Side-chain swaps in a minibinder against a Streptomyces primase/polymerase domain protein

The target was a Streptomyces protein containing a bifunctional DNA primase/polymerase N-terminal domain, and the sequence used may cover only one domain.

Target: MFDNAWGWADSTLEPAWVPRVQTLGLPCGQYFDAVRAGADSAASAHEILGSHSGPVLANSDTRTWFFLLEPGAVAPGSWEVRGSRLLRPGTIISVPPAFITTGRDVRWVVLPGRGTTRPDDLRAALDGRTPPPPAPHRRDRRTTSLPIR

Starting binder: NKKKEKKEKKALKKFRENLYSILRYFKRRAKQSPISAEALIKEFKELPLDVLEFFLKKNKDGKLSEKLIKIYEKLVKELVKELEEFIEELEKQ

Predicted complex (target, then binder):
């Protein structure tokens, strides 16, 4: 019997810092960093990121979303995407149990467990830009029209 | 009395919401990534019990009616059964 989530987190489940049964306040800079954005721009960025997205929290009451990043992935003072903010180390955000995915309080939009969003992908998505496509395979490239807008 | 009934109805509603959220969470996890039946069963047995324990502690005055406790326990048993059926369906795939 596993008495923590590590047995699951090794493959697909949430990291051990995710609360189990109640929402807790957790500090940025320790287990994650976070970029806070307004709900409209965050929802658009989330759609753009698609499968590239790491964990995402939303709070409908405050109309703010939080994109979780690896701690230290963005150098202090280097986040310059309008309408968003890299939260300072020690800033407390509310983090719910992984099963909280609905409601008006904080909830998971993208479940924790597998990696985090790359900062460059998030910068692009918040600016409304689609991440670049994967590098083409070695065999013949027949596709000359990737939709670029 | 009416005040106690209202408090218990509200607590019961919140407890049901948490159990439904747990069910949804496990179904979503199972569809998003391959998880062995053993790993699902292990977490499945523990999480609803941990949520039940939290709710019993939250009513720390010890005045939770025995009827409400039995309803909580029945709901957990129903959730466990539903999760077991879901796991059985996954194993057929």
């Amino acid at each position: 019997m596993f008495d923590n989530a590590w047995g699951w987190a090794d493959s697909t489940l949430e990291p051990a810092w995710v609360p189990r049964v109640q929402t807790l306040g957790l500090p940025c800079g320790q287990y994650f960093d976070a970029v806070r954005a307004g709900a409209d721009s965050a929802a658009s960025a989330h759609e753009i990121l698609g499968s590239h997205s790491g964990p995402v929290l939303a709070n409908s009451d405050t109309r703010t979303w939080f994109f979780l990043l690896e701690p230290g992935a963005v150098a202090p003072g280097s986040w310059e995407v309008r309408g968003s903010r890299l939260l300072r180390p020690g800033t407390i955000i509310s983090v719910p149990p992984a099963f909280i995915t609905t409601g008006r309080d904080v909830r998971w939009v993208v479940l924790p467990g597998r990696g985090t969003t790359r900062p460059d992908d998030l910068r692009a998505a918040l600016d409304g830009r689609t991440p670049p496509p994967p590098a083409p395979h070695r065999r013949d490239r027949r596709t000359t029209s990737l939709p670029i807008r | 009395n009416k005040k106690k009934e209202k408090k218990e109805k509200k607590a019961l509603k919140k407890f049901r919401e948490n159990l439904y959220s747990i069910l949804r969470y496990f179904k979503r996890r199972a569809k998003q990534s391959p998880i062995s039946a053993e790993a699902l069963i292990k977490e499945f047995k523990e999480l609803p019990l941990d949520v039940l324990e939290f709710f019993l502690k939250k009513n720390k005055d010890g005045k939770l009616s025995e009827k409400l406790i039995k309803i909580y326990e029945k709901l957990v048993k129903e959730l466990v059964k539903e999760l077991e059926e879901f796991i059985e369906e996954l194993e057929k795939q």

The site lay on target loops and combined aromatic Trp8 and Phe99 with charged Glu14 and Arg20. The 93-residue minibinder faced it with two helices. All structures were computed, and every statement about binding rests on a prediction of interface quality rather than a measurement.

Candidate 1. Arg29Lys, in the binder's first helix, was predicted to be beneficial. Arginine had formed a salt bridge with target Glu14, contacted Leu111 and hydrogen-bonded to the Pro112 backbone. Lysine kept only the salt bridge and rested against Leu13, suggesting that positive charge mattered more than arginine's additional bonding. The swap was carried forward.

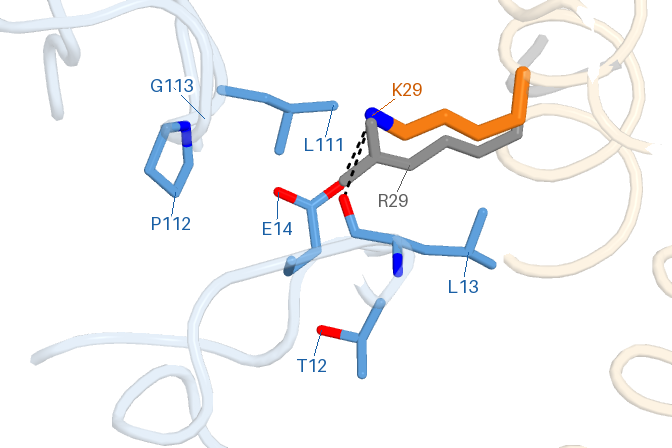
Arg29Lys near target Leu13, Glu14, Leu111 and Pro112, with the old side chain gray, the new one orange and target residues blue. Here and below, any dashes link polar atoms that lie close in one sampled model; the description keeps to bonds found in a majority of the models.

Candidate 2. With Tyr25Phe and Lys31Arg, predicted affinity decreased sharply. Phenylalanine still met target Ala98, Phe99 and Leu111, but lost tyrosine's hydrogen bond to Glu14 and its packing with Leu13 and Glu14, and the binder shifted. Position 31 made no lasting contact in either form, so the missing hydroxyl was the likelier cause.

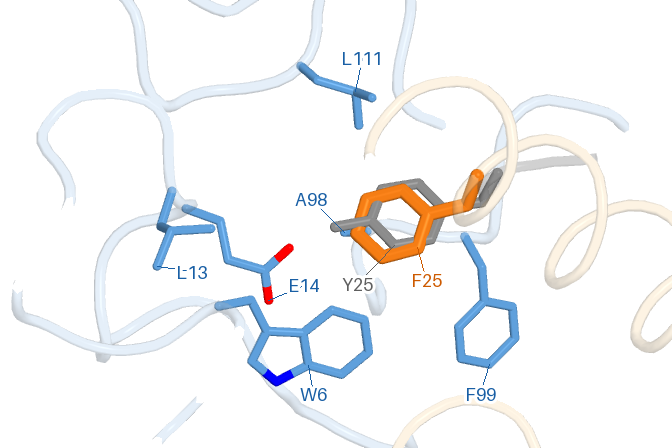
Tyr25Phe with target Glu14, Ala98, Phe99 and Leu111.

Candidate 3. Ala39Glu, in the second helix, was predicted to be neutral. Alanine had touched target Trp8, whereas glutamate found no stable partner, so this small contact appeared dispensable. Alanine was retained.

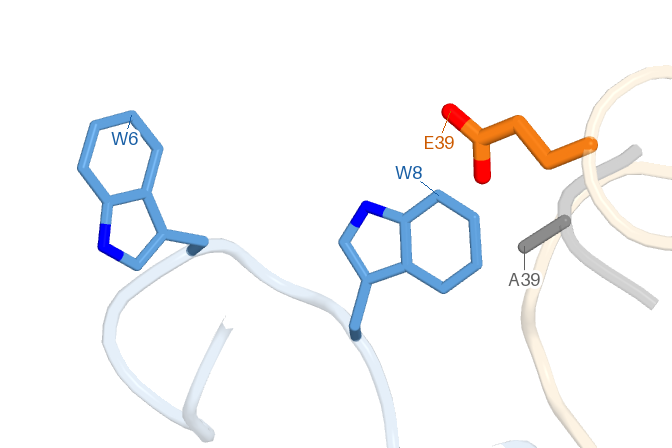
Ala39Glu beside target Trp6 and Trp8.

Candidate 4. Glu43Thr with Asp50Leu came out far behind in the prediction, with no reliable binding arrangement. Both second-helix acids had formed salt bridges with target Arg20, and Glu43 had also lain against Trp8. Removing both charges probably left Arg20 poorly compensated.

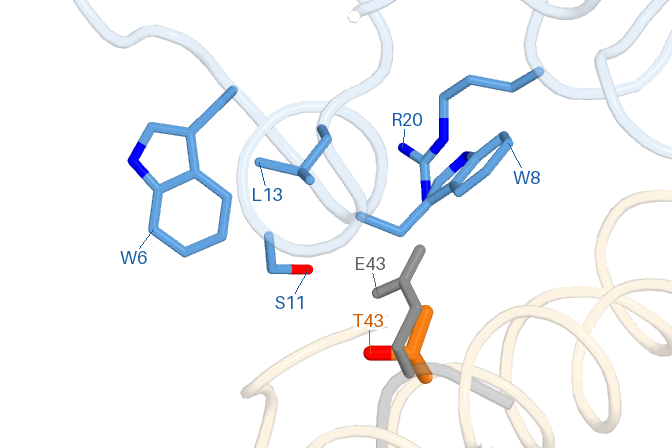
Glu43Thr near target Trp8 and Arg20.

Candidate 5. Glu43Asp and Phe54Asn together were predicted to boost binding. The shorter Asp43 stayed against target Trp8 but gave up the Arg20 salt bridge, while the smaller, polar Asn54 met Val21 and Gln22 as phenylalanine had. The binder repositioned, and its Lys29 moved from target Leu13 and Glu14 to Trp8. These contacts did not readily explain the gain, and neither swap could be credited alone. Both joined Arg29Lys in the best design so far.

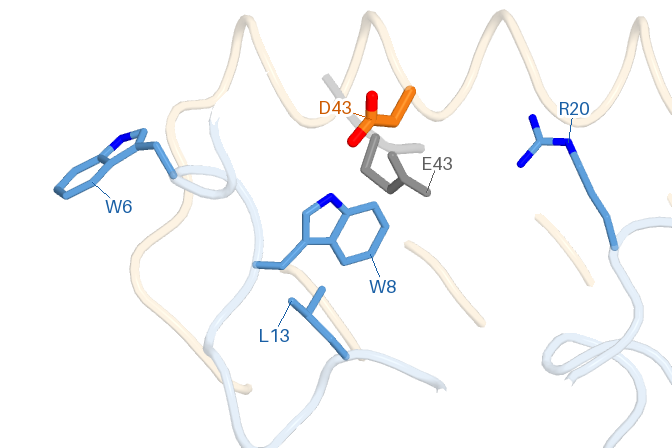
Glu43Asp near target Trp8, Leu13 and Arg20.

Candidate 6. Asp43Glu with Leu47Lys was predicted to be strongly deleterious, and the binder could not be placed with confidence. Asp43 had contacted target Trp8, and Leu47 had nestled against Arg20 and Phe99. Because earlier designs had accommodated Glu43, suspicion fell on the lysine, which would bring positive charge to a hydrophobic contact beside an arginine.

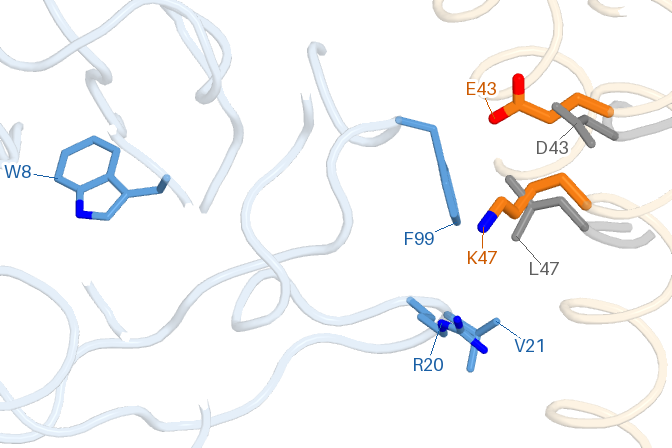
Leu47Lys and Asp43Glu with target Trp8, Arg20, Val21 and Phe99.

Candidate 7. Predicted affinity fell steeply with Ser21Pro and Val51Leu. In the first helix, proline only grazed target Phe99, which serine had packed against. In the second, leucine kept valine's contacts with Val21 and Phe99. Binder Asp43 gained a salt bridge to target Arg20. Proline may have distorted the helix, although crowding by leucine could not be excluded.

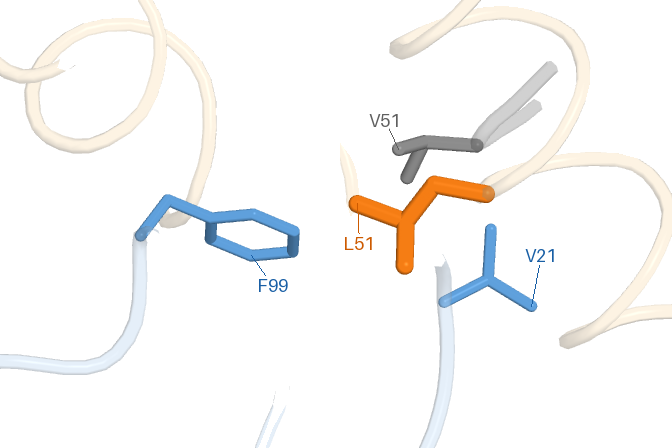
Val51Leu against target Val21 and Phe99.

Candidate 8. Asn18Asp and Phe26Leu, both in the first helix, were predicted to diminish binding greatly. Asn18 had rested on target Phe99, whereas aspartate merely brushed Phe99 and Ile100. Position 26 had no persistent target contact before or after. The binder shifted and its Asp43 paired with target Arg20, but the contacts did not show which swap was responsible.

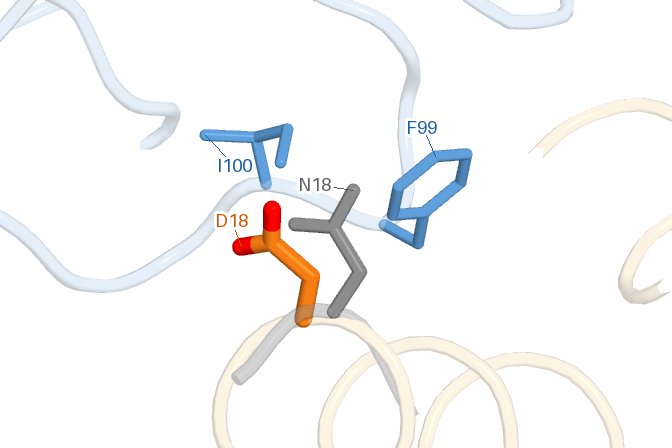
Asn18Asp near target Phe99 and Ile100.

Candidate 9. Lys29Glu with Gln32Glu was predicted to be very harmful, leaving no dependable model of the complex. Lys29 had lain against target Trp8, while Gln32 had no regular partner. The added negative charges may have been repelled by nearby target Glu14.

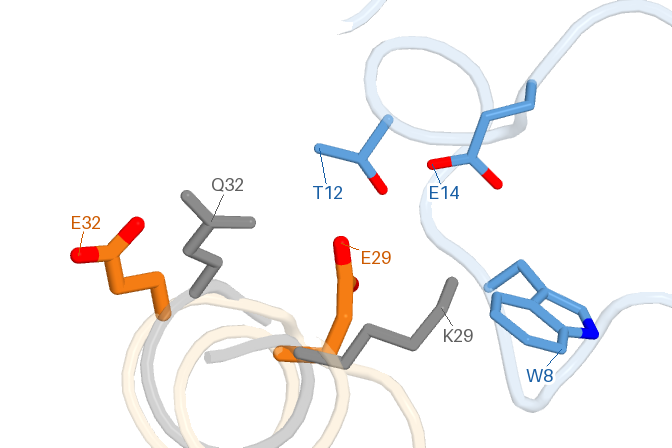
Lys29Glu and Gln32Glu, laid onto the earlier design's pose, with target Trp8, Thr12 and Glu14.

Candidate 10. The pair Phe26Leu and Asp50Glu finished far behind in the prediction. Glu50 preserved the salt bridge to target Arg20 and added packing against it, while position 26 remained out of steady contact. The binder moved, and its Asn54 gained a hydrogen bond to target Gln22. Altered internal packing at 26 or the longer acid at 50 could have been responsible.

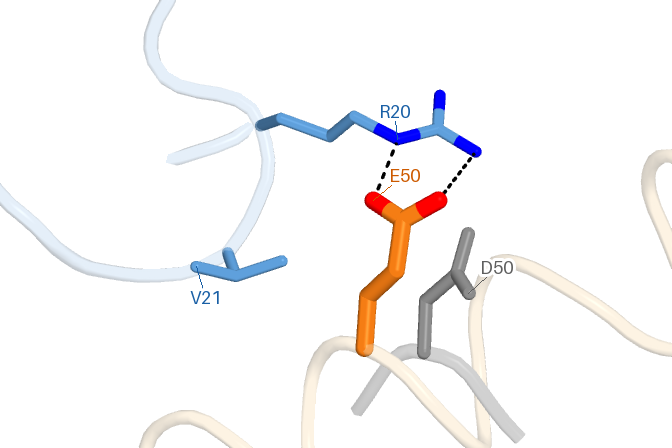
Asp50Glu beside target Arg20 and Val21.

Candidate 11. Leu12Ala and Asn59Tyr were predicted to be highly deleterious, and no trustworthy placement emerged. Neither Leu12, in the first helix, nor Asn59, in a loop, had steadily touched the target. The contacts therefore offered no explanation, though an effect on the binder's fold was possible.

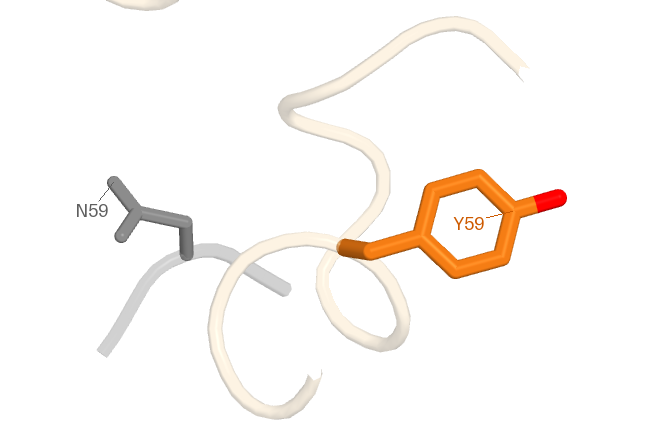
Asn59Tyr, laid onto the earlier design's pose, with no target residue close enough to be drawn.

Candidate 12. Asn18Asp alone was predicted to be harmless. The similarly sized aspartate still lay against target Phe99, although the binder shifted and its Lys29 left target Trp8. This pointed to Phe26Leu, alone or in combination, as the problem in candidate 8. The swap was not adopted.

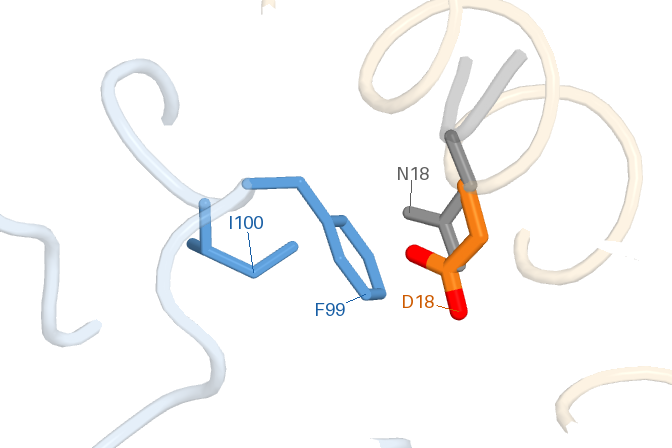
Asn18Asp with target Phe99 and Ile100.

Candidate 13. With Lys29Glu alone, predicted affinity decreased drastically. Lysine had contacted target Trp8, but the glutamate variant had no credible bound position, so this swap sufficed to reproduce the result of candidate 9. Arginine and lysine had both been accommodated here, consistent with a preference for positive charge near target Trp8 and Glu14.

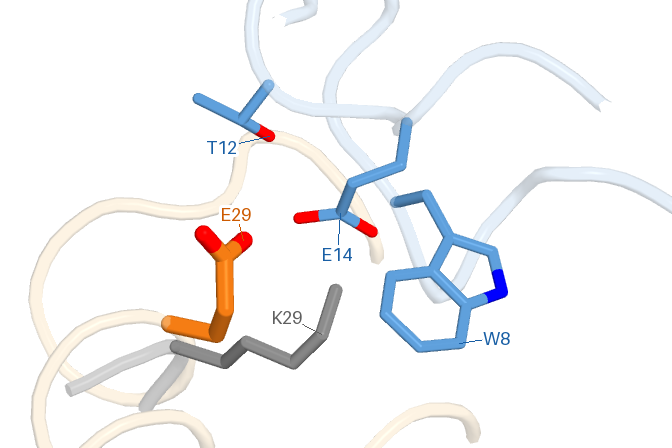
Lys29Glu, laid onto the earlier design's pose, near target Trp8, Thr12 and Glu14.

Candidate 14. Tyr25Phe with Lys58Arg was predicted to diminish binding severely. Phenylalanine kept target Ala98 and Phe99 and reached Trp6, but lost Leu111 and Glu14, including the hydrogen bond. Position 58 only skimmed Gln22 in either form. As the binder shifted, its Asn18 left target Phe99, and its Arg24, Asp43 and Asn54 formed polar bonds with target Thr102, Arg20 and Gln22, respectively. The parallel with candidate 2 again implicated the hydroxyl, without isolating it.

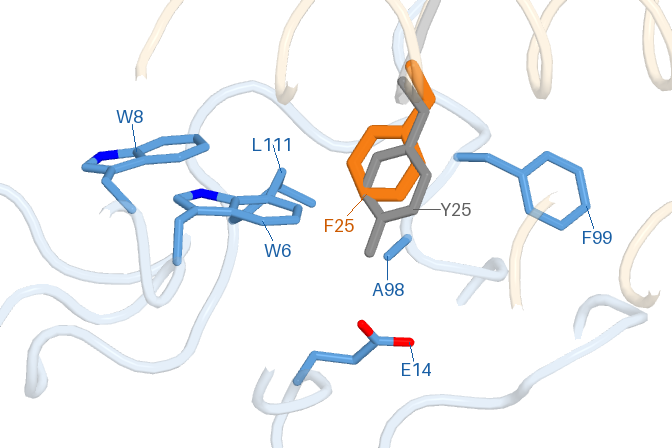
Tyr25Phe among target Trp6, Glu14, Ala98, Phe99 and Leu111.

Candidate 15. Asn18Asp combined with Ser36Pro was predicted to be very harmful. Position 18 moved from target Phe99 to Ile100, and proline lost serine's faint contact with Trp6. Binder Lys29, Leu40 and Asp43 gained contacts with target Glu14, Leu13 and Arg20, respectively. Since Asn18Asp alone had been neutral, proline may have constrained the binder's loop unfavorably.

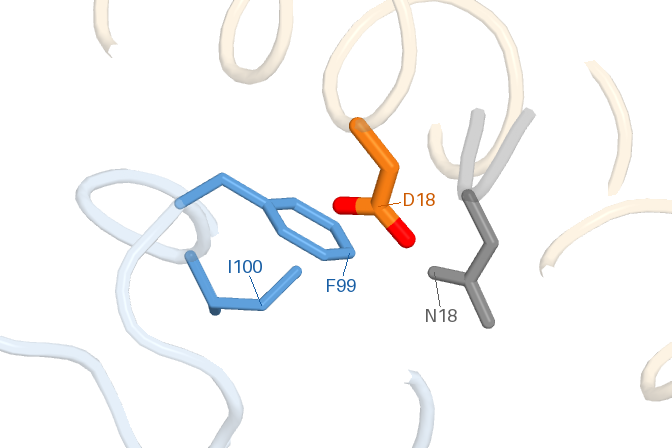
Asn18Asp next to target Phe99 and Ile100.

Candidate 16. Asp50Glu alone came out far behind in the prediction. Glutamate retained the salt bridge to target Arg20 and also packed against it. Binder Lys29 and Asp43 gained salt bridges to target Glu14 and Arg20, but Asn18 lost target Phe99 and Lys29 lost Trp8. The extra methylene may have disturbed the fit against these aromatic residues. This swap could also account for candidate 10.

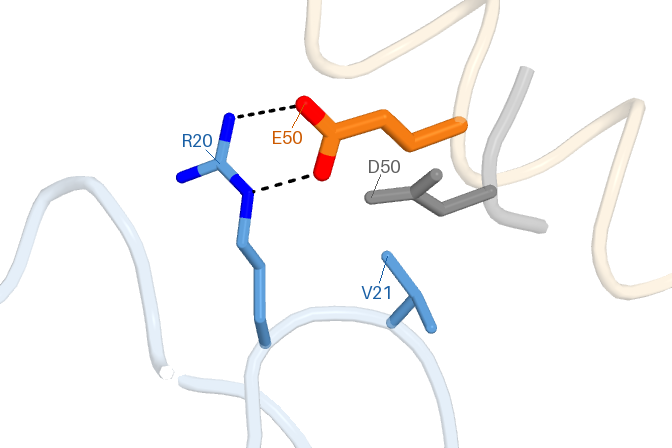
Asp50Glu with target Arg20 and Val21.

Candidate 17. Ile35Leu and Asp43Ile were predicted to be strongly deleterious, and the complex could not be modelled convincingly. Ile35, in a binder loop, had covered target Gly7, and Asp43 had met Trp8. Isoleucine removed an acid near Arg20, as threonine had in candidate 4, but the altered shape at 35 may also have contributed.

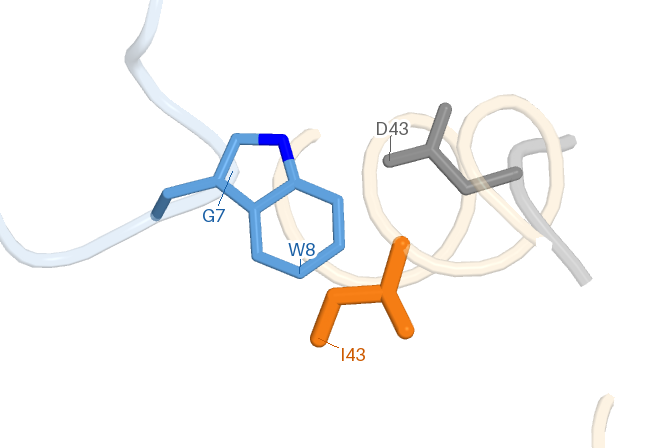
Asp43Ile, laid onto the earlier design's pose, near target Gly7 and Trp8.

The best design overall was candidate 5, carrying Arg29Lys, Glu43Asp and Phe54Asn. Its interface was modelled with confidence, and it came out far ahead of the starting binder in the prediction.

Final binder: NKKKEKKEKKALKKFRENLYSILRYFKRKAKQSPISAEALIKDFKELPLDVLENFLKKNKDGKLSEKLIKIYEKLVKELVKELEEFIEELEKQ

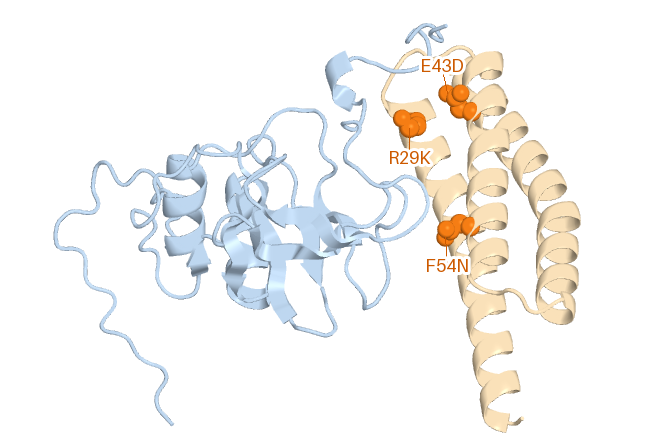
The final complex, with the target pale blue, the binder pale orange and side chains that differ from the start as orange spheres.

The predictions favored a binder that surrounded target Phe99 with Asn18, Ser21, Ile22, Tyr25, Leu47 and Val51. Within this group, position 25 appeared to need a ring with a hydroxyl for target Glu14, and position 47 a hydrophobic side chain, although both inferences came from paired swaps. Single swaps favored lysine at 29, near target Trp8 and Glu14, and the short aspartate at 50, opposite Arg20. Binder Ile35 on target Gly7, an acidic residue at 43 against Trp8 and Asn54 against Val21 and Gln22 completed the interface, while positions 18 and 39 each tolerated an acid.

The predictions argued against glutamate at 29 or 50 and, less directly, against lysine at 47, loss of the acid at 43, proline at 21 or 36, and shrinking Leu12 or Phe26. Additional salt bridges did not ensure better predicted binding, as several candidates gained them and still fell far behind.